# Shaping a nanobody against TusB

A tyrosine sits on a strand of TusB, close to a helix, with an aromatic ring to pack against and a hydroxyl for hydrogen bonding. It marks our site on this protein from Endozoicomonadaceae bacterium Pac_P3-11-1. Every structure and outcome here is a computer prediction, and none is an experimental measurement.

Target sequence: MNTLHIVNKPGSPLALCQRAILPDDGILFIEDGVYCIKENLDDMKNLTQEQSIYCLKTDCQARGIVTIHPHISVIDYDIFVTLSCQYDQVISWF

Starting nanobody: DVQLVESGGGLVQPGGSLRLSCAASESIAKILAMAWYRQGPGEQRELVAVILRNGLTGYADSVKGRFTISRDNAKNMVYLLMSNLRPEDTAVYYCNRPSRSPWGQGTQVTVSS

Co-folded model of the target and the binder:
Amino acid sequence: MNTLHIVNKPGSPLALCQRAILPDDGILFIEDGVYCIKENLDDMKNLTQEQSIYCLKTDCQARGIVTIHPHISVIDYDIFVTLSCQYDQVISWF
Amino acid sequence: DVQLVESGGGLVQPGGSLRLSCAASESIAKILAMAWYRQGPGEQRELVAVILRNGLTGYADSVKGRFTISRDNAKNMVYLLMSNLRPEDTAVYYCNRPSRSPWGQGTQVTVSS
């Protein structure tokens, strides 16, 4: 079973997600959650190369986020919808 | 360690077509998603197309309707058919699993008259 985790802001939502996330899970940052990828990598240190890490392009553009770690994929909405179909479940951490 | 070798790039005129190929060193049959990315000069790498194991596909807005991703599990290959190419499609193209390392060397596509 694999899960797509959606995080919409820094702080508790990210922290709770990190405790639940497993290898082969994915994580998608949306809305204010994209600030998690703008911060230093320490906020992301519990995430490994075994997880796919995404952020939504429109949310990044709206917030002026232009420098993104190479491991993170910036994706359009259509890509997000397609990728979500490969996961057994989707969990939102809002 | 999975090696990915991209090929099929080249110089093409606007409006032209190319088919890119991605050969994997290990079986891709059980890999849930494969993707094509591109990176233009001074730009960040962009995910342009994804294909799932079940054949479902998704595309970035900038290429939707012009690019087609496909996979052939028997040949261990992923393809990107690019049609109606534009100068802004000029980039190094990479294939990979979404948001994973390592990356191949990529294949250069140049769209210029």
């Amino acid at each position: 079973m694999n899960t797509l985790h959606i995080v919409n802001k820094p702080g508790s939502p990210l922290a709770l997600c990190q405790r639940a996330i497993l290898p082969d899970d994915g994580i998608l940052f949306i809305e204010d959650g994209v600030y998690c990828i703008k911060e230093n990598l320490d906020d992301m240190k519990n995430l490994t190369q075994e997880q796919s890490i995404y952020c939504l392009k429109t949310d990044c553009q709206a917030r002026g986020i232009v420098t993104i770690h190479p491991h993170i994929s910036v994706i359009d909405y259509d890509i997000f919808v397609t990728l979500s179909c490969q996961y057994d479940q989707v969990i939102s951490w809002f | 360690d999975v090696q990915l070798v991209e090929s099929g790039g080249g110089l093409v005129q606007p409006g032209g077509s190319l088919r890119l190929s991605c050969a994997a060193s290990e079986s891709i049959a059980k890999i849930l998603a494969m993707a094509w990315y591109r990176q233009g000069p001074g730009e960040q790498r962009e995910l342009v197309a994804v294909i799932l194991r079940n054949g479902l596909t998704g595309y970035a807005d900038s290429v939707k309707g012009r690019f087609t991703i496909s996979r052939d599990n028997a040949k261990n290959m992923v393809y990107l058919l690019m049609s109606n190419l534009r100068p802004e499609d000029t980039a190094v193209y990479y294939c990979n699993r979404p948001s994973r390392s390592p990356w191949g060397q990529g294949t250069q596509v140049t769209v210029s008259s």

Numbering runs sequentially along each chain, without an antibody scheme. The tyrosine is target Y54, and the binder's CDR3 lies over it and neighboring S52. CDR2 covers the target helix bearing I79, T82, L83 and Q86, while framework residues E46 and K64 form salt bridges with target K57 and D78. Each round modifies the best design so far and is compared with it.

## Round 1

Consider S to T at position 99 in CDR3, where the serine rests against target S52 and I53 and hydrogen-bonds to the backbone of I53 and H71. Predicted binding worsens, and the starting design stays.

The threonine makes only a backbone hydrogen bond to target S52, and binder R100 loses its salt bridge with target D24. The added methyl may shift the loop.

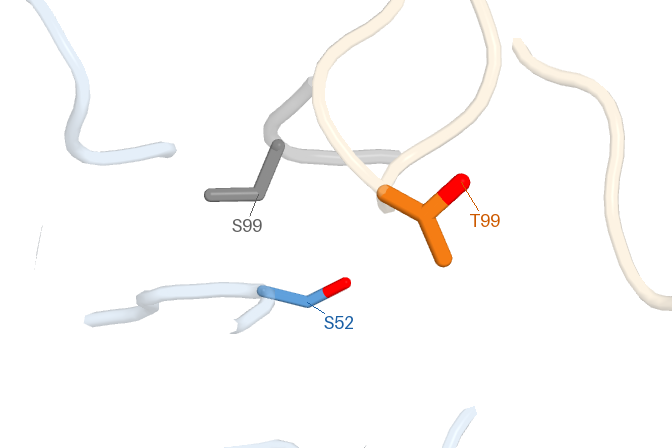
S to T at position 99 near target S52, with the old binder laid onto the new pose, the old side chain gray, the new one orange and target residues blue. Each close-up shows one of several predicted models, with close polar atoms joined by dashes; the text goes by what most predictions agree on, which may be fewer bonds.

## Round 2

The substitutions are L to F at position 32 in CDR1, and L to I at 52 and G to L at 58 in CDR2. Binder L52 lies against target T82, C85 and Q86, while the other two only graze the target. Once these are made, the predicted interaction is severely undermined.

No reliable pose emerges. Crowding against the helix is plausible, but no one substitution can be blamed.

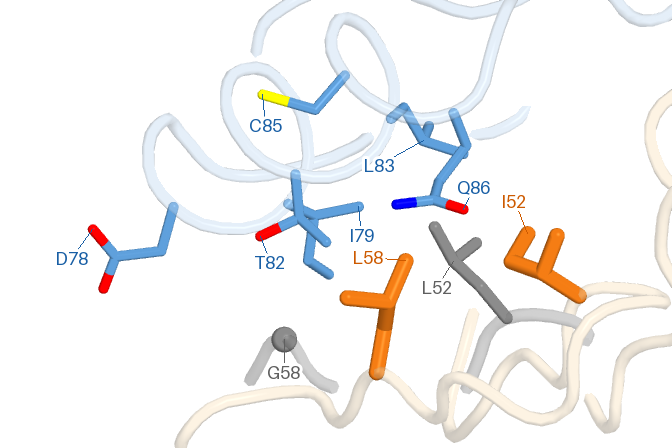
L to I at position 52 and G to L at 58, beside target I79, T82 and Q86.

## Round 3

Next come A to Q at position 33 in CDR1, G to T at 58 and Y to D at 59. The alanine and glycine skim the helix, and the tyrosine's backbone hydrogen-bonds to target D78. In summary, a predicted setback.

Binder Q33 hydrogen-bonds to target Y54 and Y87, and binder T58 to target T82, but the backbone bonds from binder positions 57 and 59 disappear. An aspartate near acidic target D78 may also offset the gains.

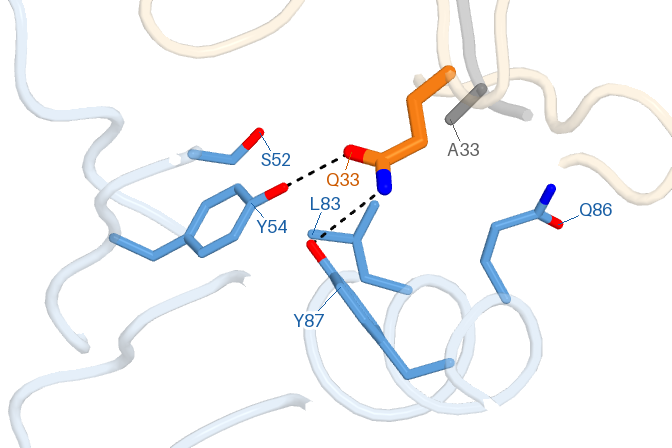
A to Q at position 33, with target Y54, L83, Q86 and Y87.

## Round 4

Consider R to Y at position 100 in CDR3, where the arginine pairs with target D24 and hydrogen-bonds to target S52. The model expects weaker binding.

The tyrosine finds no lasting contact, and binder P98 loses its hold on target S52 and L83. A neutral ring cannot replace a salt bridge, and the arginine may also steady the loop.

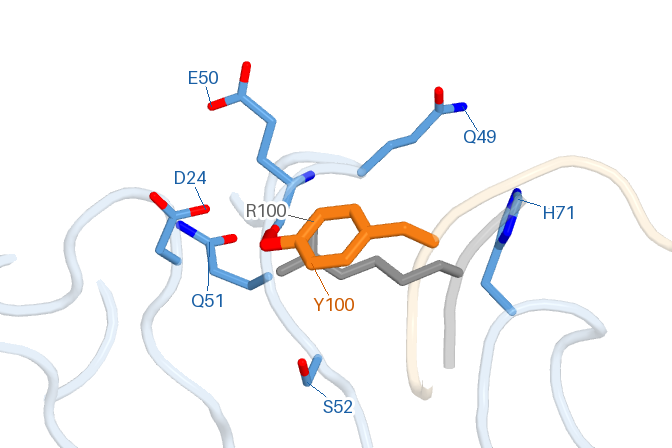
R to Y at position 100, near target D24, S52 and H71.

## Round 5

This round combines L to N at position 56, P to T at 98 and R to E at 100. The leucine covers target T82 and C85, the proline lies on target Y54 and L83, and the arginine pairs with target D24. With these in place, predicted binding deteriorates sharply.

The complex cannot be placed with confidence. Reversing the charge beside target D24 is one suspect, and losing the proline is another.

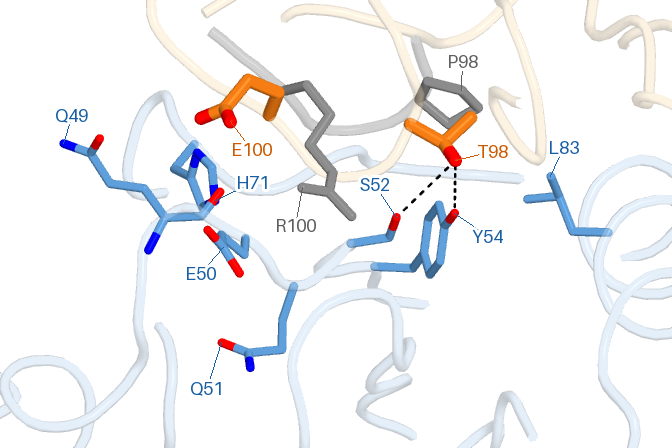
P to T at position 98 and R to E at 100, near target S52, Y54 and H71.

## Round 6

Here we have V to Y at position 50 and T to Q at 57 in CDR2, plus R to Y at 100. The valine nestles against target I79, T82 and L83, the threonine's backbone bonds to target T82, and the arginine reaches target D24. The summary is a large predicted setback.

The binding mode is uncertain. Tyrosine at 100 was already unfavorable alone, and a ring at 50 may be too bulky against the helix.

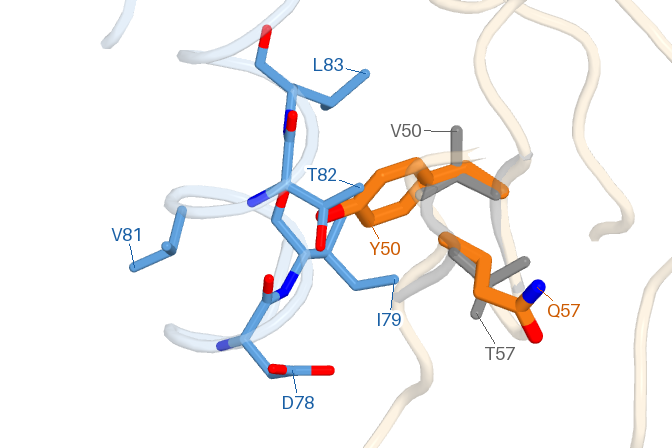
V to Y at position 50 and T to Q at 57, laid onto the earlier design's pose beside target I79, T82 and L83.

## Round 7

Consider A to R at position 33, where the alanine scarcely reaches target L83 and Q86. Predicted binding improves, and this becomes the best design so far.

The arginine lies along target L83 and Q86 and hydrogen-bonds to target S52, Y54 and Q86. Its long stem and polar tip seem suited to bridging helix and strand. Binder L32 and L47 gain backbone bonds to target Q86 and V74, respectively, although CDR2 loosens around target T82.

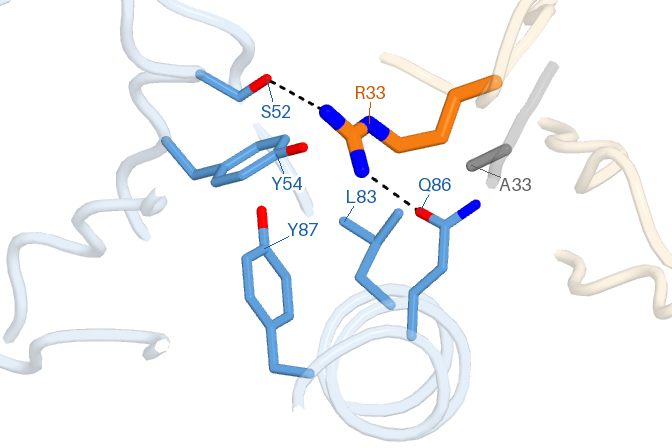
A to R at position 33, among target S52, Y54, L83 and Q86.

## Round 8

The substitutions are R to N at position 33, Y to R at 59 and S to F at 99. The arginine bridges helix and strand, the tyrosine brushes target D76, D78 and I79, and the serine bonds to the backbone of target I53 and H71. Once they are made, the modelled interaction is much weaker.

Binder N33 keeps only a bond to target Q86, and binder R59 forms no salt bridge. Binder F99 rests on target S52, Y54 and S73, but that packing apparently cannot repay the lost hydrogen bonds.

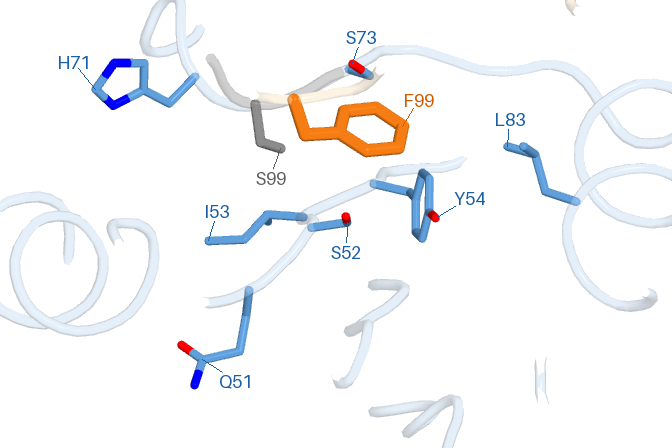
S to F at position 99, with target S52, Y54 and S73.

## Round 9

Now take R to G at position 33, L to Q at 56 and P to Y at 98. The arginine spans target Y54 and Q86, the leucine covers target T82 and C85, and the proline now only skims the strand. Overall, a predicted setback.

Binder Y98 reaches target L83 and Q86, while the glycine and glutamine hardly engage. The tyrosine may partly occupy the space the arginine leaves, without fully replacing it.

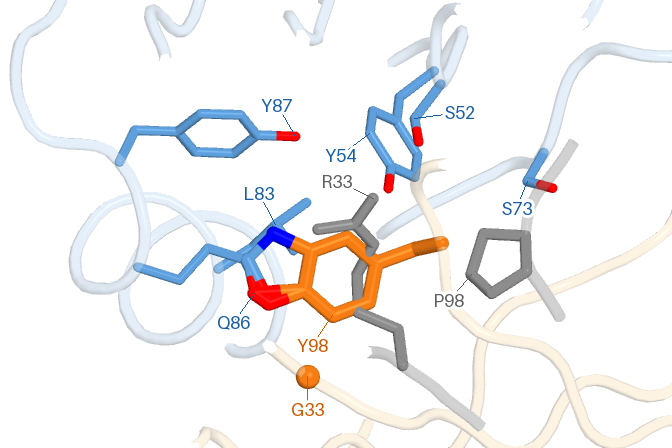
P to Y at position 98 and R to G at 33, near target Y54, L83 and Q86.

## Round 10

Consider L to Y at position 32, V to Q at 50 and S to N at 101 in CDR3. The old residues contact target Q86, L83 and H71, respectively. Predicted binding is about the same, and the substitutions are not kept.

Binder Q50 gains a hydrogen bond to target Y54 as binder R33 loses its own, and the other two new residues make little contact. This looks like an even trade.

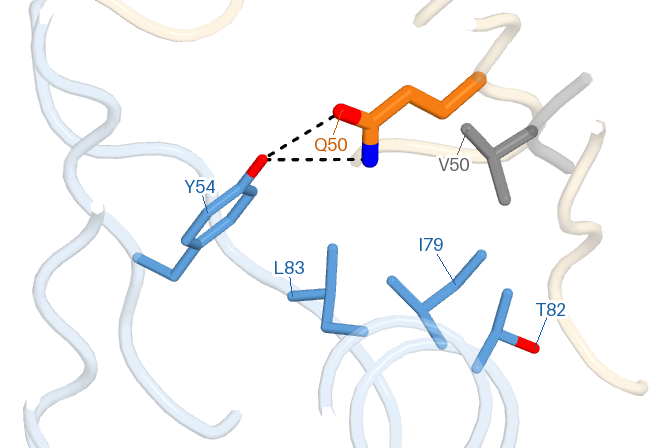
V to Q at position 50, near target Y54 and L83.

## Round 11

This round makes T to S at position 57, Y to V at 59 and P to A at 98. The first two lightly touch the helix region, and the proline grazes target S52, Y54 and S73. With these made, the predicted interaction is undermined.

The smaller replacements also make little contact, while binder R33 slips off target L83 and binder L32 loses its bond to target Q86. The original residues may help position their neighbors.

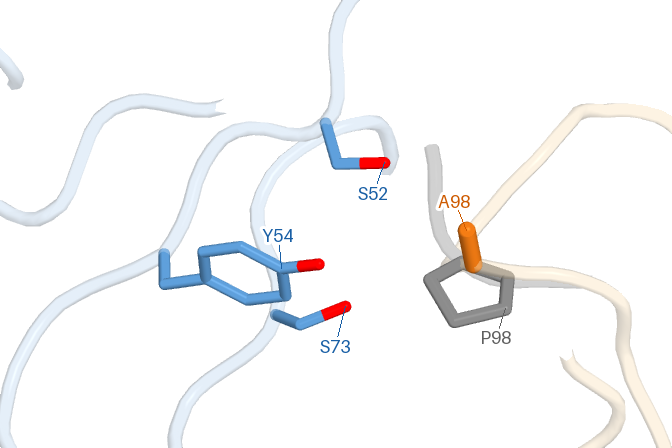
P to A at position 98, beside target S52, Y54 and S73.

## Round 12

We return to S to T at position 99, now with arginine at 33. The serine still bonds to the backbone of target I53 and H71. In summary, a neutral change in the prediction, and it is not kept.

The threonine gives up those bonds, but the backbones of binder P98 and R100 gain bonds to target S52 and Q49. The contrast with round 1 suggests that its cost depends on the surrounding interface.

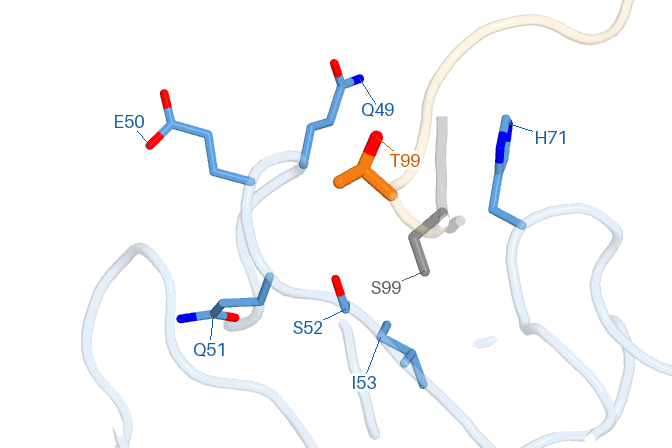
S to T at position 99, near target Q49, S52 and H71.

## Round 13

Consider L to D at position 32, R to Q at 33 and G to W at 58. The first two both bond to target Q86, and the glycine sits near target I79 and T82. Predicted binding falls steeply.

There is no dependable pose to inspect. Losing the arginine's reach or forcing tryptophan against the helix could each contribute.

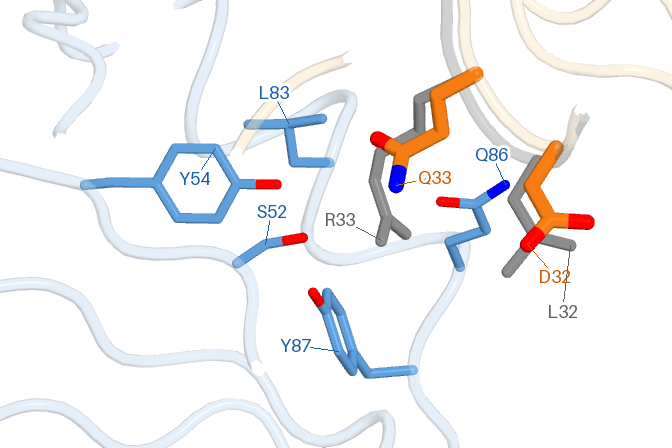
R to Q at position 33 and L to D at 32, laid onto the earlier design's pose near target Y54, Q86 and Y87.

## Round 14

The substitutions are L to S at position 56, S to T at 99 and S to L at 101. The leucine covers target T82 and C85, and both serines hydrogen-bond to target H71. Once these are made, the predicted interaction is strengthened, and all three join R33 in the best design so far.

Binder S56 hydrogen-bonds to target Q86 through both backbone and side chain, while T99 and L101 make only glancing contact. Binder R33 moves from target S52 and Y54 toward Y87. A small hydroxyl suits the amide of target Q86, but the credit belongs to the combination.

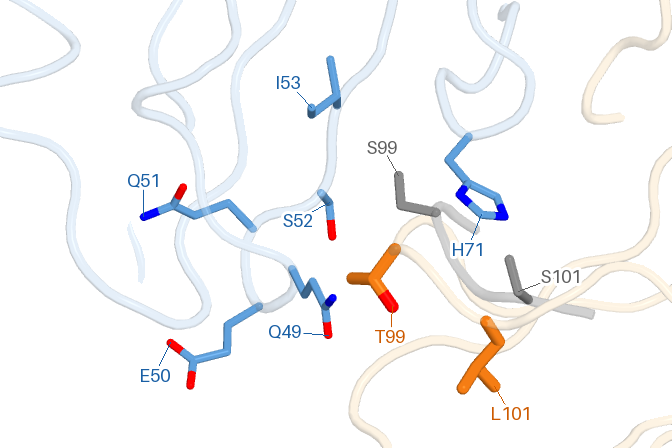
S to T at position 99 and S to L at 101, near target Q49, S52 and H71.

## Round 15

Next are G to Q at position 58, Y to F at 59 and T to S at 99. The first two brush target I79 and T82, and the threonine skims the stretch around target S52. The verdict is a large predicted setback.

No pose is trustworthy. Two of the substitutions are conservative, which casts suspicion on position 58 without isolating it.

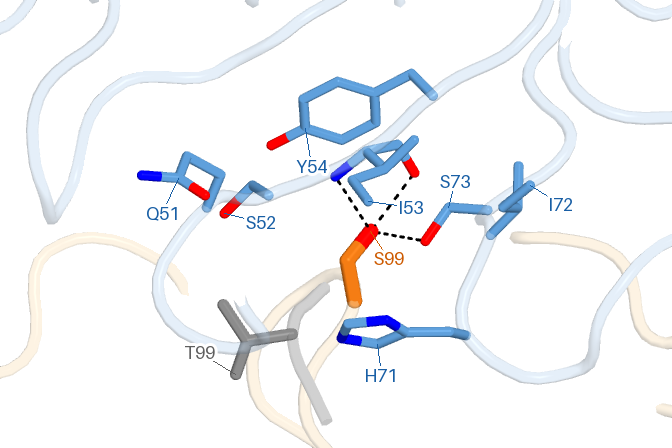
T to S at position 99, near target S52, I53 and H71.

## Round 16

Consider P to G at position 98, where the proline rests on target Y54 and its backbone bonds to target S52. Binding is predicted to be far worse.

Glycine hardly touches the target, and distant binder S56 loses its bonds to target Q86. The proline probably supplies both a packing surface and loop rigidity.

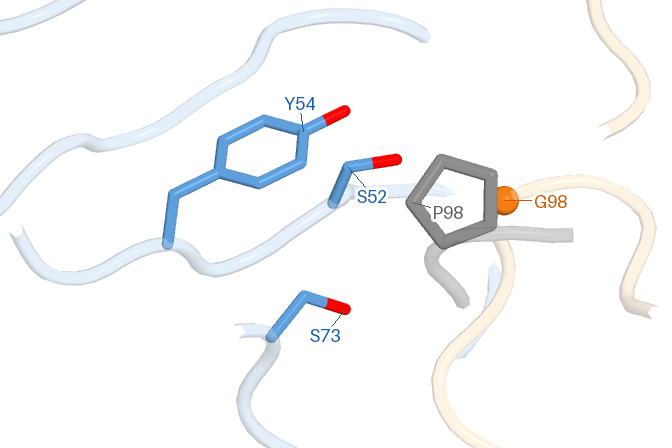
P to G at position 98, with target S52, Y54 and S73.

## Round 17

This round combines L to F at position 52, G to S at 58 and P to A at 98. The leucine leans on target Q86, the glycine grazes target I79 and T82, and the proline lies on target Y54. With these made, the modelled interaction is badly undermined.

The binder has no convincing placement. Losing the proline fits the previous round, although either CDR2 substitution could also crowd the helix.

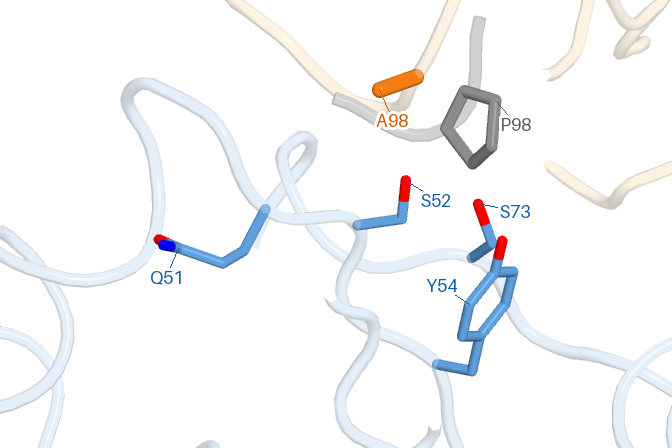
P to A at position 98, near target S52, Y54 and S73.

## Round 18

Here the substitution is Y to T at position 59, where the tyrosine only brushes target D78, I79 and T82. In summary, a large predicted setback.

Threonine makes similarly faint contact, so the local contacts do not explain the drop. Binder Q44 and S56 each lose a hydrogen bond, suggesting that the ring helps support the wider binding surface.

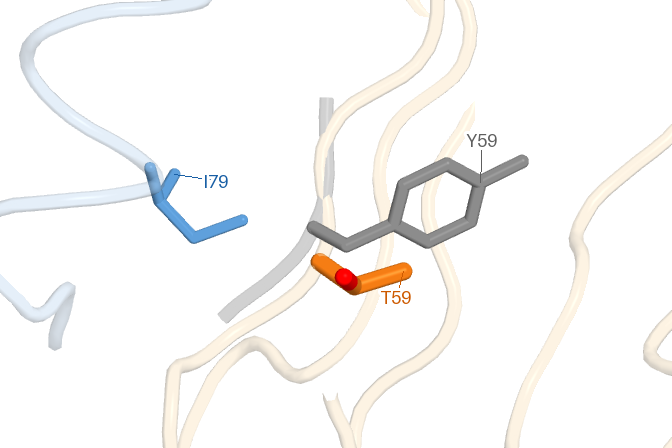
Y to T at position 59, beside target I79.

## What this target wants

The overall best comes from round 14, carrying R33, S56, T99 and L101. Its interface is confidently modelled, and its predicted binding is far better than that of the start.

Final nanobody: DVQLVESGGGLVQPGGSLRLSCAASESIAKILRMAWYRQGPGEQRELVAVILRNGSTGYADSVKGRFTISRDNAKNMVYLLMSNLRPEDTAVYYCNRPTRLPWGQGTQVTVSS

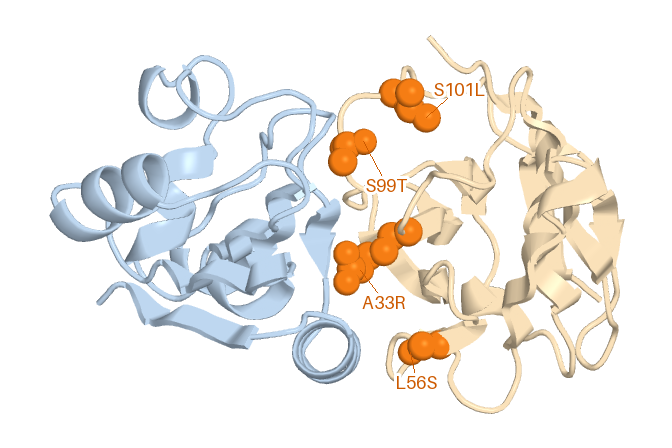
The final complex, with the target pale blue, the binder pale orange and side chains that differ from the start as orange spheres.

The predictions favor a long hydrogen-bond donor at binder position 33, where arginine ends up engaging target Q86 and Y87. They favor proline at 98 against target Y54, and arginine over tyrosine at 100, finally beside target Q49 and H71. Serine at 56 and leucine at 52 complete the hold on target Q86, although the serine was tested only in combination.

The binder's framework, never varied, carries much of the rest. Its L47 supplies hydrophobic contact with target I75 and I79, its E46 and K64 complement target K57 and D78, and its Y37, Q44, D61 and W103 add hydrogen bonds.

The predictions argue against making position 98 flexible or shrinking the tyrosine at 59. Glycine is the safer choice at 58, since every variant replacing it fared worse, though always alongside other substitutions. A residue with little direct contact is not necessarily free to change.